# Fitting a minibinder to the oily helices of apolipoprotein N-acyltransferase

How do you grip a surface that offers almost nothing to pair a charge with? The target here is apolipoprotein N-acyltransferase from Bacteroidota, possibly just one domain of it, and the site is a stretch of helices rich in leucines and aromatic rings. Nearly any greasy side chain is chemically compatible with such a surface, so the problem is choosing among them.

The target sequence is: MNAWWYFGLTLVLEFPIVYLFYKKQGKLMWAPFVLLNLFTWPLLHYLMLTTRFSLPLMEIGVAGVEMIGYKILLSSSWTKSFAVSFAANAFSYGVGVLINHFL

The starting binder, with 66 residues in three helices, is: DFEEALRELLSNPKARDLFYAFYKLQEGIAEFMKKNYPDHDYAIFPFAKEFFDFVKEIADEVEEEQ

Structure prediction before any mutation:
């Protein structure tokens, strides 16, 4: 599978989780979701090529960046931004591991 | 609509400052990757740049209105 397929899959997997946490924000929540993923996906590729960090560690870093993004961009709490970022990224990471296992 | 959501989001000075930080970082990452890994598949970087440039234009407009 190419990078575009994985990116599209990540968005499809994470959006329902992010929506569940921020649905009361209405359409406002879509903008930070798209923005953060368009930032963190290139960031992940950069880290994969320039560091020796494990993929899980890099994904934790990505989730941390997204947590900060949700906190500030949606005027959220640290607890809620932590929960949504790490839940969404853990789910998409876990599905990706399962897919790679059966390939 | 999506642009109106962006204007509302960027009206918060902290959100706007965070976006500018992300914008500068994505530029630096894209330039680094292009210089040091020219043969790598980074097709997503040009599309991300277009999106970030679009949002930056909105952020600049919001900043001027304040």
């Amino acid at each position: 599978m190419n990078a575009w397929w994985y990116f599209g899959l990540t968005l499809v997997l994470e959006f329902p989780i992010v929506y569940l946490f921020y649905k009361k924000q209405g359409k406002l929540m879509w903008a930070p979701f798209v923005l953060l993923n368009l930032f963190t996906w290139p960031l992940l590729h950069y880290l994969m090529l320039t560091t020796r960090f494990s993929l899980p560690l890099m994904e934790i870093g990505v989730a941390g960046v997204e947590m900060i993004g949700y906190k500030i961009l949606l005027s959220s709490s640290w607890t809620k931004s932590f929960a949504v970022s790490f839940a969404a990224n853990a789910f998409s990471y876990g599905v990706g591991v399962l897919i790679n296992h059966f390939l | 609509d999506f642009e109106e959501a962006l204007r509302e989001l960027l009206s918060n000075p902290k959100a706007r400052d965070l976006f500018y930080a992300f914008y500068k970082l994505q530029e630096g990452i894209a330039e680094f990757m292009k210089k040091n890994y020219p043969d790598h598949d980074y097709a997503i970087f040009p599309f991300a740049k277009e999106f970030f440039d679009f949002v930056k234009e909105i952020a600049d407009e919001v900043e001027e209105e304040q």

Every structure and outcome below is an in silico prediction, and none has been measured. Each mutant is built on and compared with the parent sequence, meaning the best design up to that point.

## The faces of helices 1 and 2

K14E, in the binder's helix 2, leaves predicted affinity essentially unchanged. The lysine only grazes the target's I72, and the glutamate does the same, while the binder's E8 slips off the target's L28. Reversing a charge probably matters little at a position so loosely engaged. The parent sequence keeps its lysine.

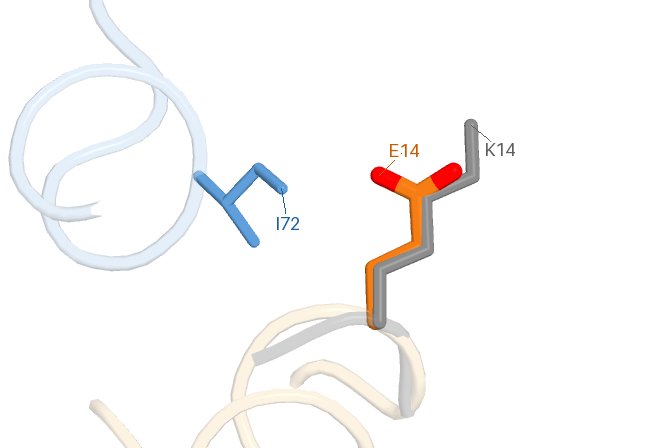
K14E beside the target's I72, with the old side chain in gray, the new one in orange and target residues in blue. Here and below, any dashes link polar atoms that lie close in one sampled model; a bond that most other predictions lack is treated as absent in the text.

F2W, in helix 1, is also predicted to be neutral. Phenylalanine rests against the target's W30 and A31, whereas tryptophan keeps only W30, and the binder's Q26 loses its hold on the target's F39. The larger ring finds no new partner, and it is not adopted.

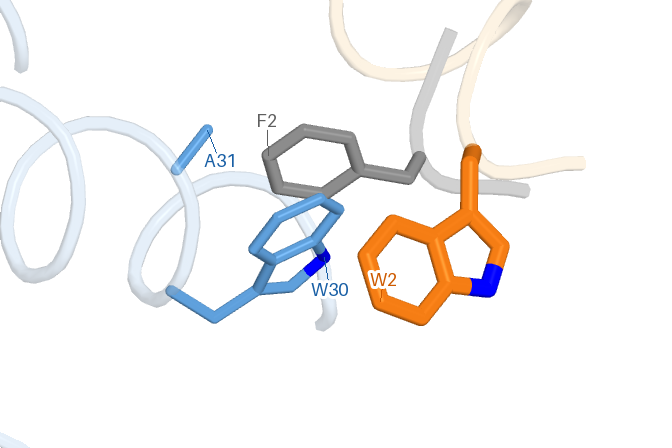
F2W with the target's W30 and A31.

With L25I, in helix 2, predicted affinity rises sharply. Both isomers lie against the target's F39, so the local contacts do not explain the gain. Elsewhere, the binder's F2 picks up the target's V34 and the binder's Y42 reaches the target's H45, while the binder's Y37 loses its packing against the target's L49. Isoleucine branches closer to the backbone than leucine, which may seat the helix a little differently. L25I enters the parent sequence.

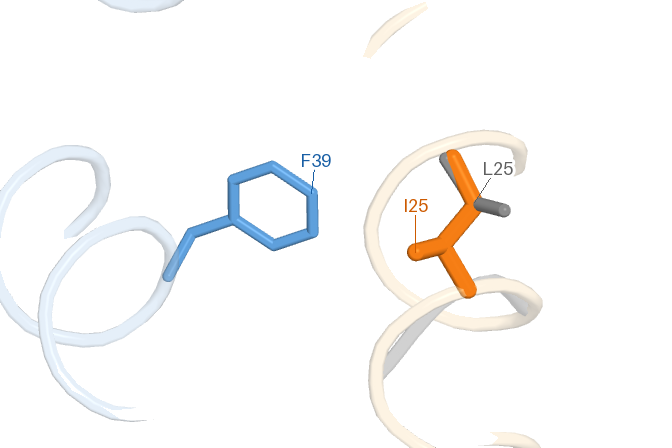
L25I with the target's F39.

A5L, back in helix 1, is expected to enhance affinity greatly. Alanine touches the target's L28, and the longer leucine reaches K27 instead, plausibly using the hydrocarbon stem of that lysine as a greasy surface. The effects spread: the binder's F45 gains the target's Y46, while the binder's L6 and I44 let go of the target's A31 and F7, respectively. The benefit may therefore come partly from a resettled interface. This replacement is carried forward too.

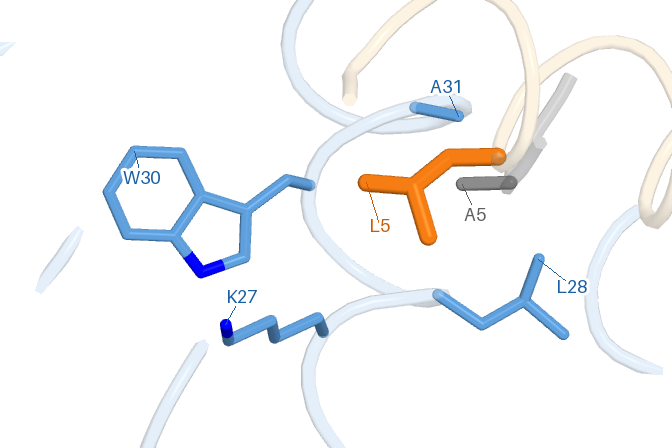
A5L with the target's K27, L28, W30 and A31.

## Around the target's F39 and P42

F45L, near the start of helix 3, is predicted to stabilize the complex. Phenylalanine spreads across the target's P42, H45 and Y46, while leucine touches only P42. With the ring gone, the binder's loop residue H40 settles against the target's H45 and hydrogen bonds to it, which suggests that the smaller side chain makes room for a neighbor. The binder's F2 also gains the target's W30, although its Y42 and I44 give up the target's L49 and W41, respectively. The parent sequence now includes F45L.

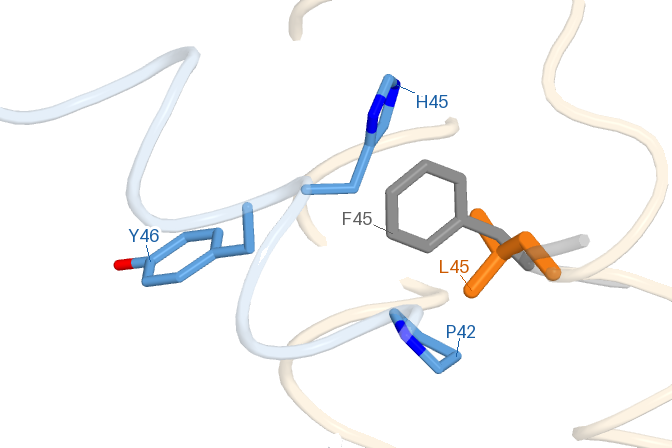
F45L with the target's P42, H45 and Y46.

F22M/H40Y, in helix 2 and the loop after it, makes no appreciable difference to predicted affinity. Methionine preserves the phenylalanine's contacts with the target's L36 and F39 and trades V65 for L35. Tyrosine reproduces what histidine does, hydrogen bonding to the target's H45 and leaning on H45 and L49. Both look like workable substitutes, though they are tested only together. Despite a new hydrogen bond from the binder's N12 to the target's S75, the pair is not kept.

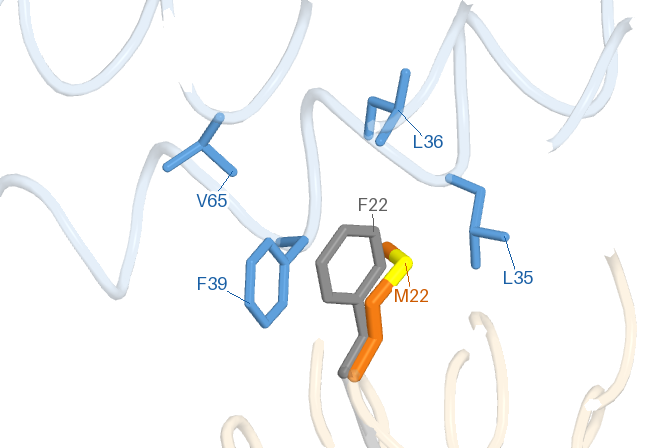
F22M with the target's L35, L36, F39 and V65.

Predicted affinity increases with Q26L/A43S. In helix 2, a glutamine that merely brushes the target's F39 becomes a leucine nestled against both F39 and P42, a natural match for two nonpolar rings. At the start of helix 3, serine exchanges alanine's nonpolar contact with the target's W4 for a hydrogen bond to it. Meanwhile the binder's V55 gains the target's L35 as the binder's F19 draws back from it. Either replacement could be responsible for the gain, and both join the parent sequence.

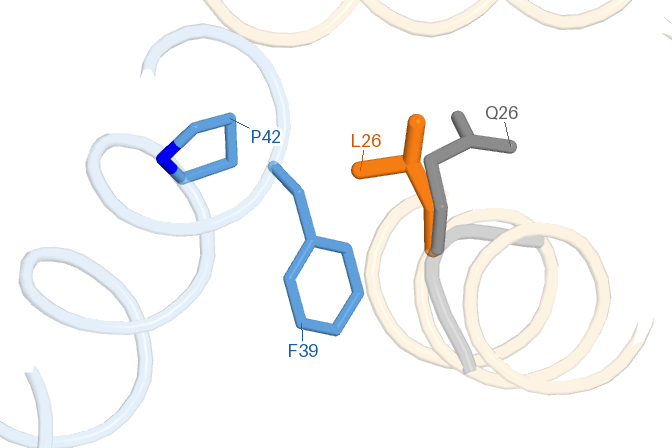
Q26L with the target's F39 and P42.

## Helix 3, the loop before it and helix 1

E8D/F51K is predicted to destabilize the complex severely. In helix 1, the shorter aspartate no longer reaches the target's L28. In helix 3, phenylalanine covers the target's V34, L35 and L38, and lysine keeps no lasting contact at all. The binder's F2 and A15 lose contacts as well. Offering a charge to that oily patch is the likelier culprit, but the pair does not separate the two effects. Both are discarded.

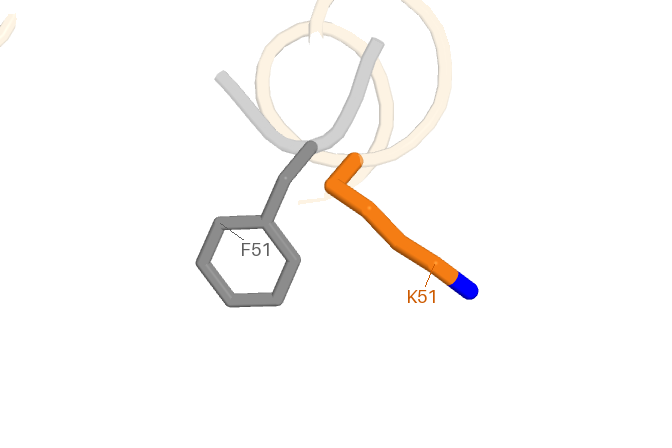
F51K, with the old binder laid onto the new pose and no target residue near enough to be drawn.

Predicted affinity also falls steeply with L45P. Leucine sits against the target's P42, but proline ends up at W4. Far from the replacement, the binder's F2, L9 and A15 lose the target's V34, L28 and L73, respectively. Proline's ring constrains the backbone and has little reach, so it may alter the start of helix 3 and shift the whole binder. Leucine stays.

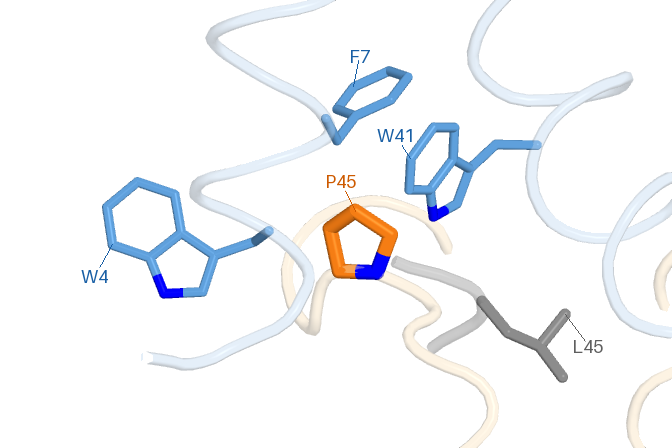
L45P with the target's W4, F7 and W41, the old binder laid onto the new pose.

Y42L, in the loop before helix 3, is expected to reduce affinity. The tyrosine touches the target's A3, P42 and H45 and hydrogen bonds to the backbone of W41. Leucine, with no polar group on its side chain, retains only the H45 contact. The binder's H40 also loses the target's H45, hydrogen bond included, and the binder's I44 loses the target's P42. The tyrosine seems to organize its neighbors, and it remains in the parent sequence.

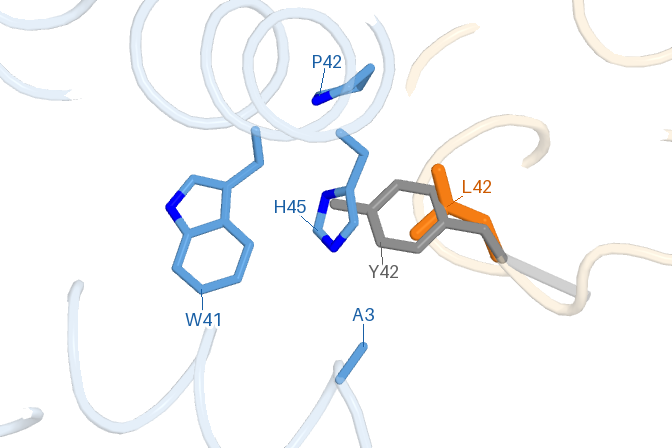
Y42L with the target's A3, W41, P42 and H45.

With L9A, in helix 1, predicted affinity decreases. Leucine bridges the target's L28, P32 and L73, while alanine only skims L28. The binder's L6 regains the target's A31, but that apparently cannot make up for the space left empty. The replacement is dropped.

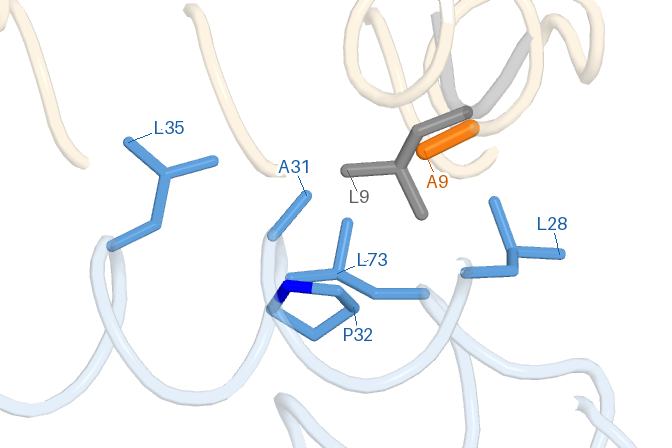
L9A with the target's L28, A31, P32, L35 and L73.

I44W, in helix 3, is expected to reduce affinity substantially. Isoleucine fits among the target's A3, W4, F7 and P42. Tryptophan keeps W4 and P42 but swaps A3 and F7 for W41 and H45. The binder's H40 then loses its hydrogen bond and packing with the target's H45, and the binder's I29 moves from the target's L43 to P42. The bulky indole probably crowds an arrangement that suits a smaller side chain, so isoleucine is retained.

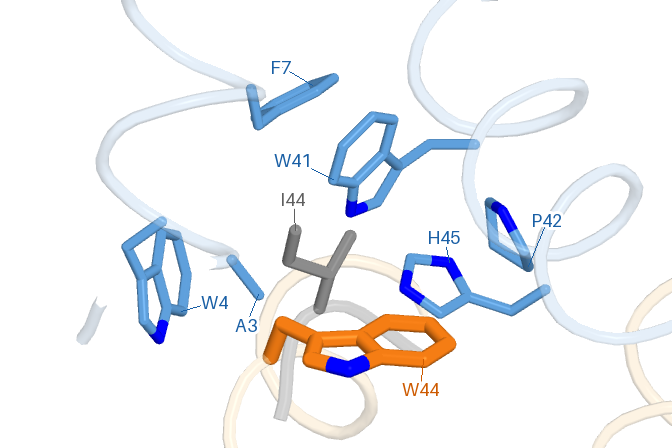
I44W with the target's A3, W4, F7, W41, P42 and H45.

The double loop mutant H40E/Y42L is predicted to destabilize the complex. Glutamate still touches the target's L49 but lacks the histidine's hydrogen bond and packing with H45. Leucine again holds only the target's H45, giving up A3, P42 and the bond to the W41 backbone. Since Y42L alone brings a similar predicted decline, the glutamate cannot be assigned a cost of its own. Neither is kept.

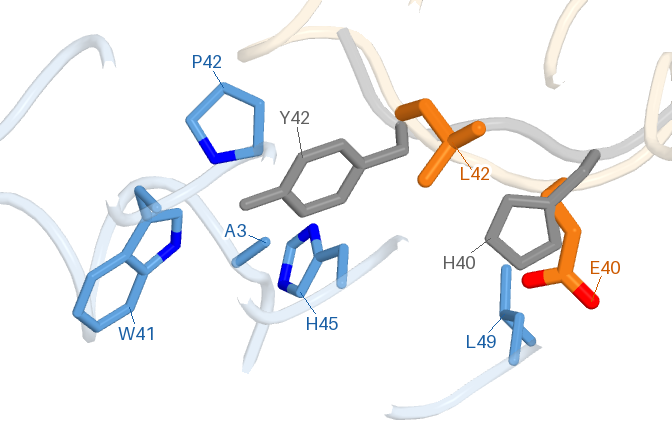
H40E/Y42L with the target's A3, W41, P42, H45 and L49.

Predicted affinity falls with L5I/I44V. In helix 1, isoleucine keeps the leucine's contact with the target's K27 and adds L28. In helix 3, valine holds the target's A3 and W4 but falls short of F7 and P42. Those lost contacts make the valine the more plausible cause, though it is not tested alone. The parent sequence is unchanged.

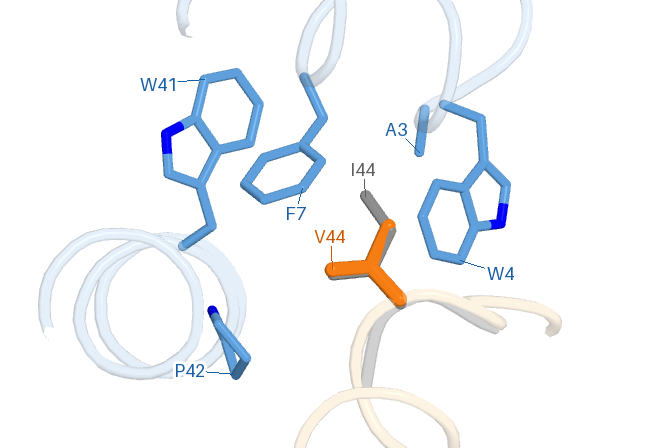
I44V with the target's A3, W4, F7, W41 and P42.

## Helix 2 and the target's L35 and F39

F19H, in helix 2, is expected to reduce affinity. The phenylalanine makes only glancing contact with the target's L35, and histidine makes none that persists. The binder's F2, A15 and V55 also lose the target's W30, L73 and L35, respectively. So slight a direct contact hardly explains the result, but the nonpolar ring may support the surrounding packing better than a polar one can. Phenylalanine stays.

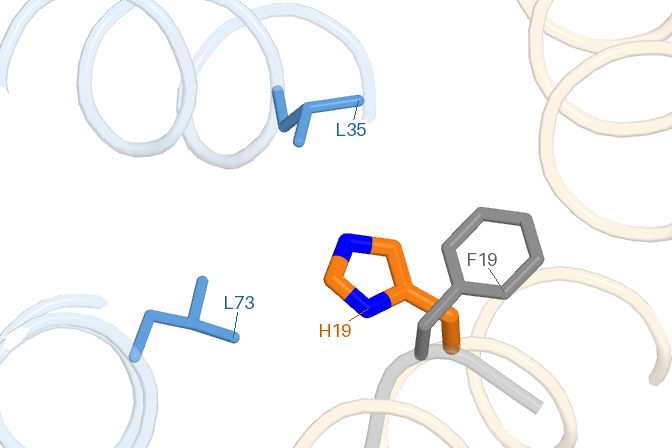
F19H with the target's L35 and L73.

F22L/F47L brings a large decrease in predicted affinity. In helix 2, leucine keeps the target's F39 but loses L36 and V65. In helix 3, the other leucine keeps the target's W4 but loses L38. The binder's F2 and Y42 also come away from the target's V34 and A3, respectively. Leucine is greasy but apparently too short to span what the rings cover, although the cost cannot be divided between the two positions. Both phenylalanines remain.

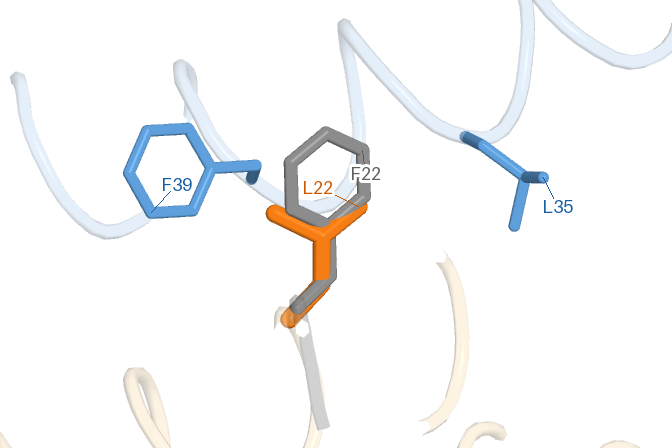
F22L with the target's L35 and F39, the old binder laid onto the new pose.

With I25V, predicted affinity holds steady. Valine meets the target's F39 just as isoleucine does. Both branch at the beta carbon, unlike the original leucine, which suggests that shape near the backbone matters more here than length. With no gain, the parent sequence keeps isoleucine.

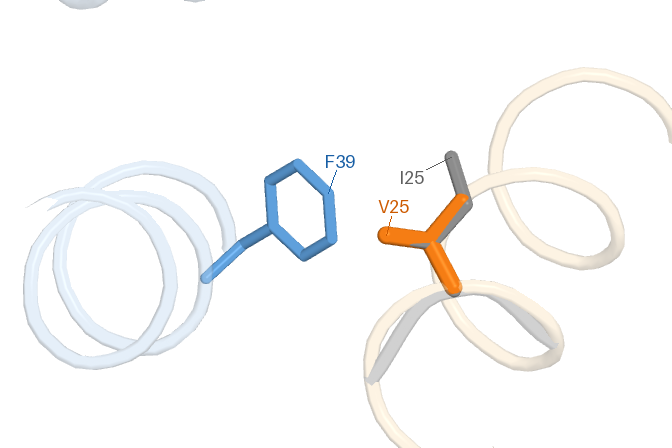
I25V with the target's F39.

## The interface as a whole

The best design carries A5L/L25I/Q26L/A43S/F45L. Its predicted affinity is far above that of the starting binder, and its interface is modelled with confidence.

Its sequence is: DFEELLRELLSNPKARDLFYAFYKILEGIAEFMKKNYPDHDYSILPFAKEFFDFVKEIADEVEEEQ

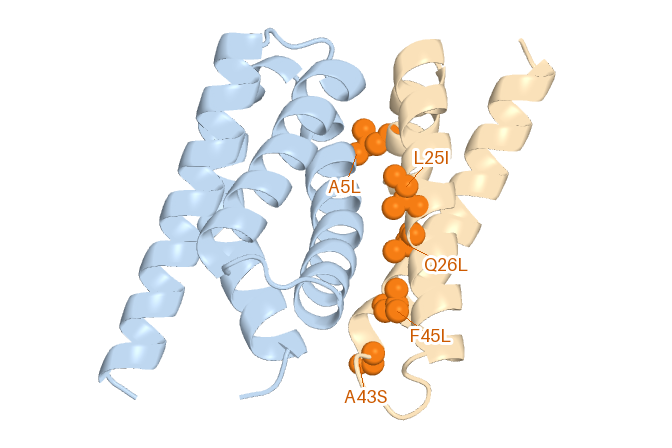
The whole final complex, with the target in pale blue, the binder in pale orange and the side chains that differ from the start as orange spheres.

The predictions favor a broad nonpolar face with carefully sized side chains. On the binder's helix 1, that means leucine at position 5 to reach the target's K27 and leucine at 9 to bridge L28, P32 and L73. On helix 2, the target's F39 is best met by a beta-branched residue at binder position 25, a leucine at 26 (favored together with serine at 43) and a side chain with reach at 22, either phenylalanine or perhaps methionine. On helix 3, the predictions favor isoleucine at 44, leucine at 45, and keeping phenylalanine at 47 and 51 over the patch around the target's L38.

The hydrogen bonds cluster around the binder's loop. Tyrosine at 42 bonds to the backbone of the target's W41, histidine or tyrosine at 40 to the target's H45, and serine at 43 to the target's W4.

The predictions argue against tryptophan at binder position 44, proline at 45, histidine at 19, alanine at 9 and leucine at 42. From paired replacements, and so less certainly, they also disfavor a charge at 51, valine at 44 and shrinking the rings at 22 and 47 to leucine.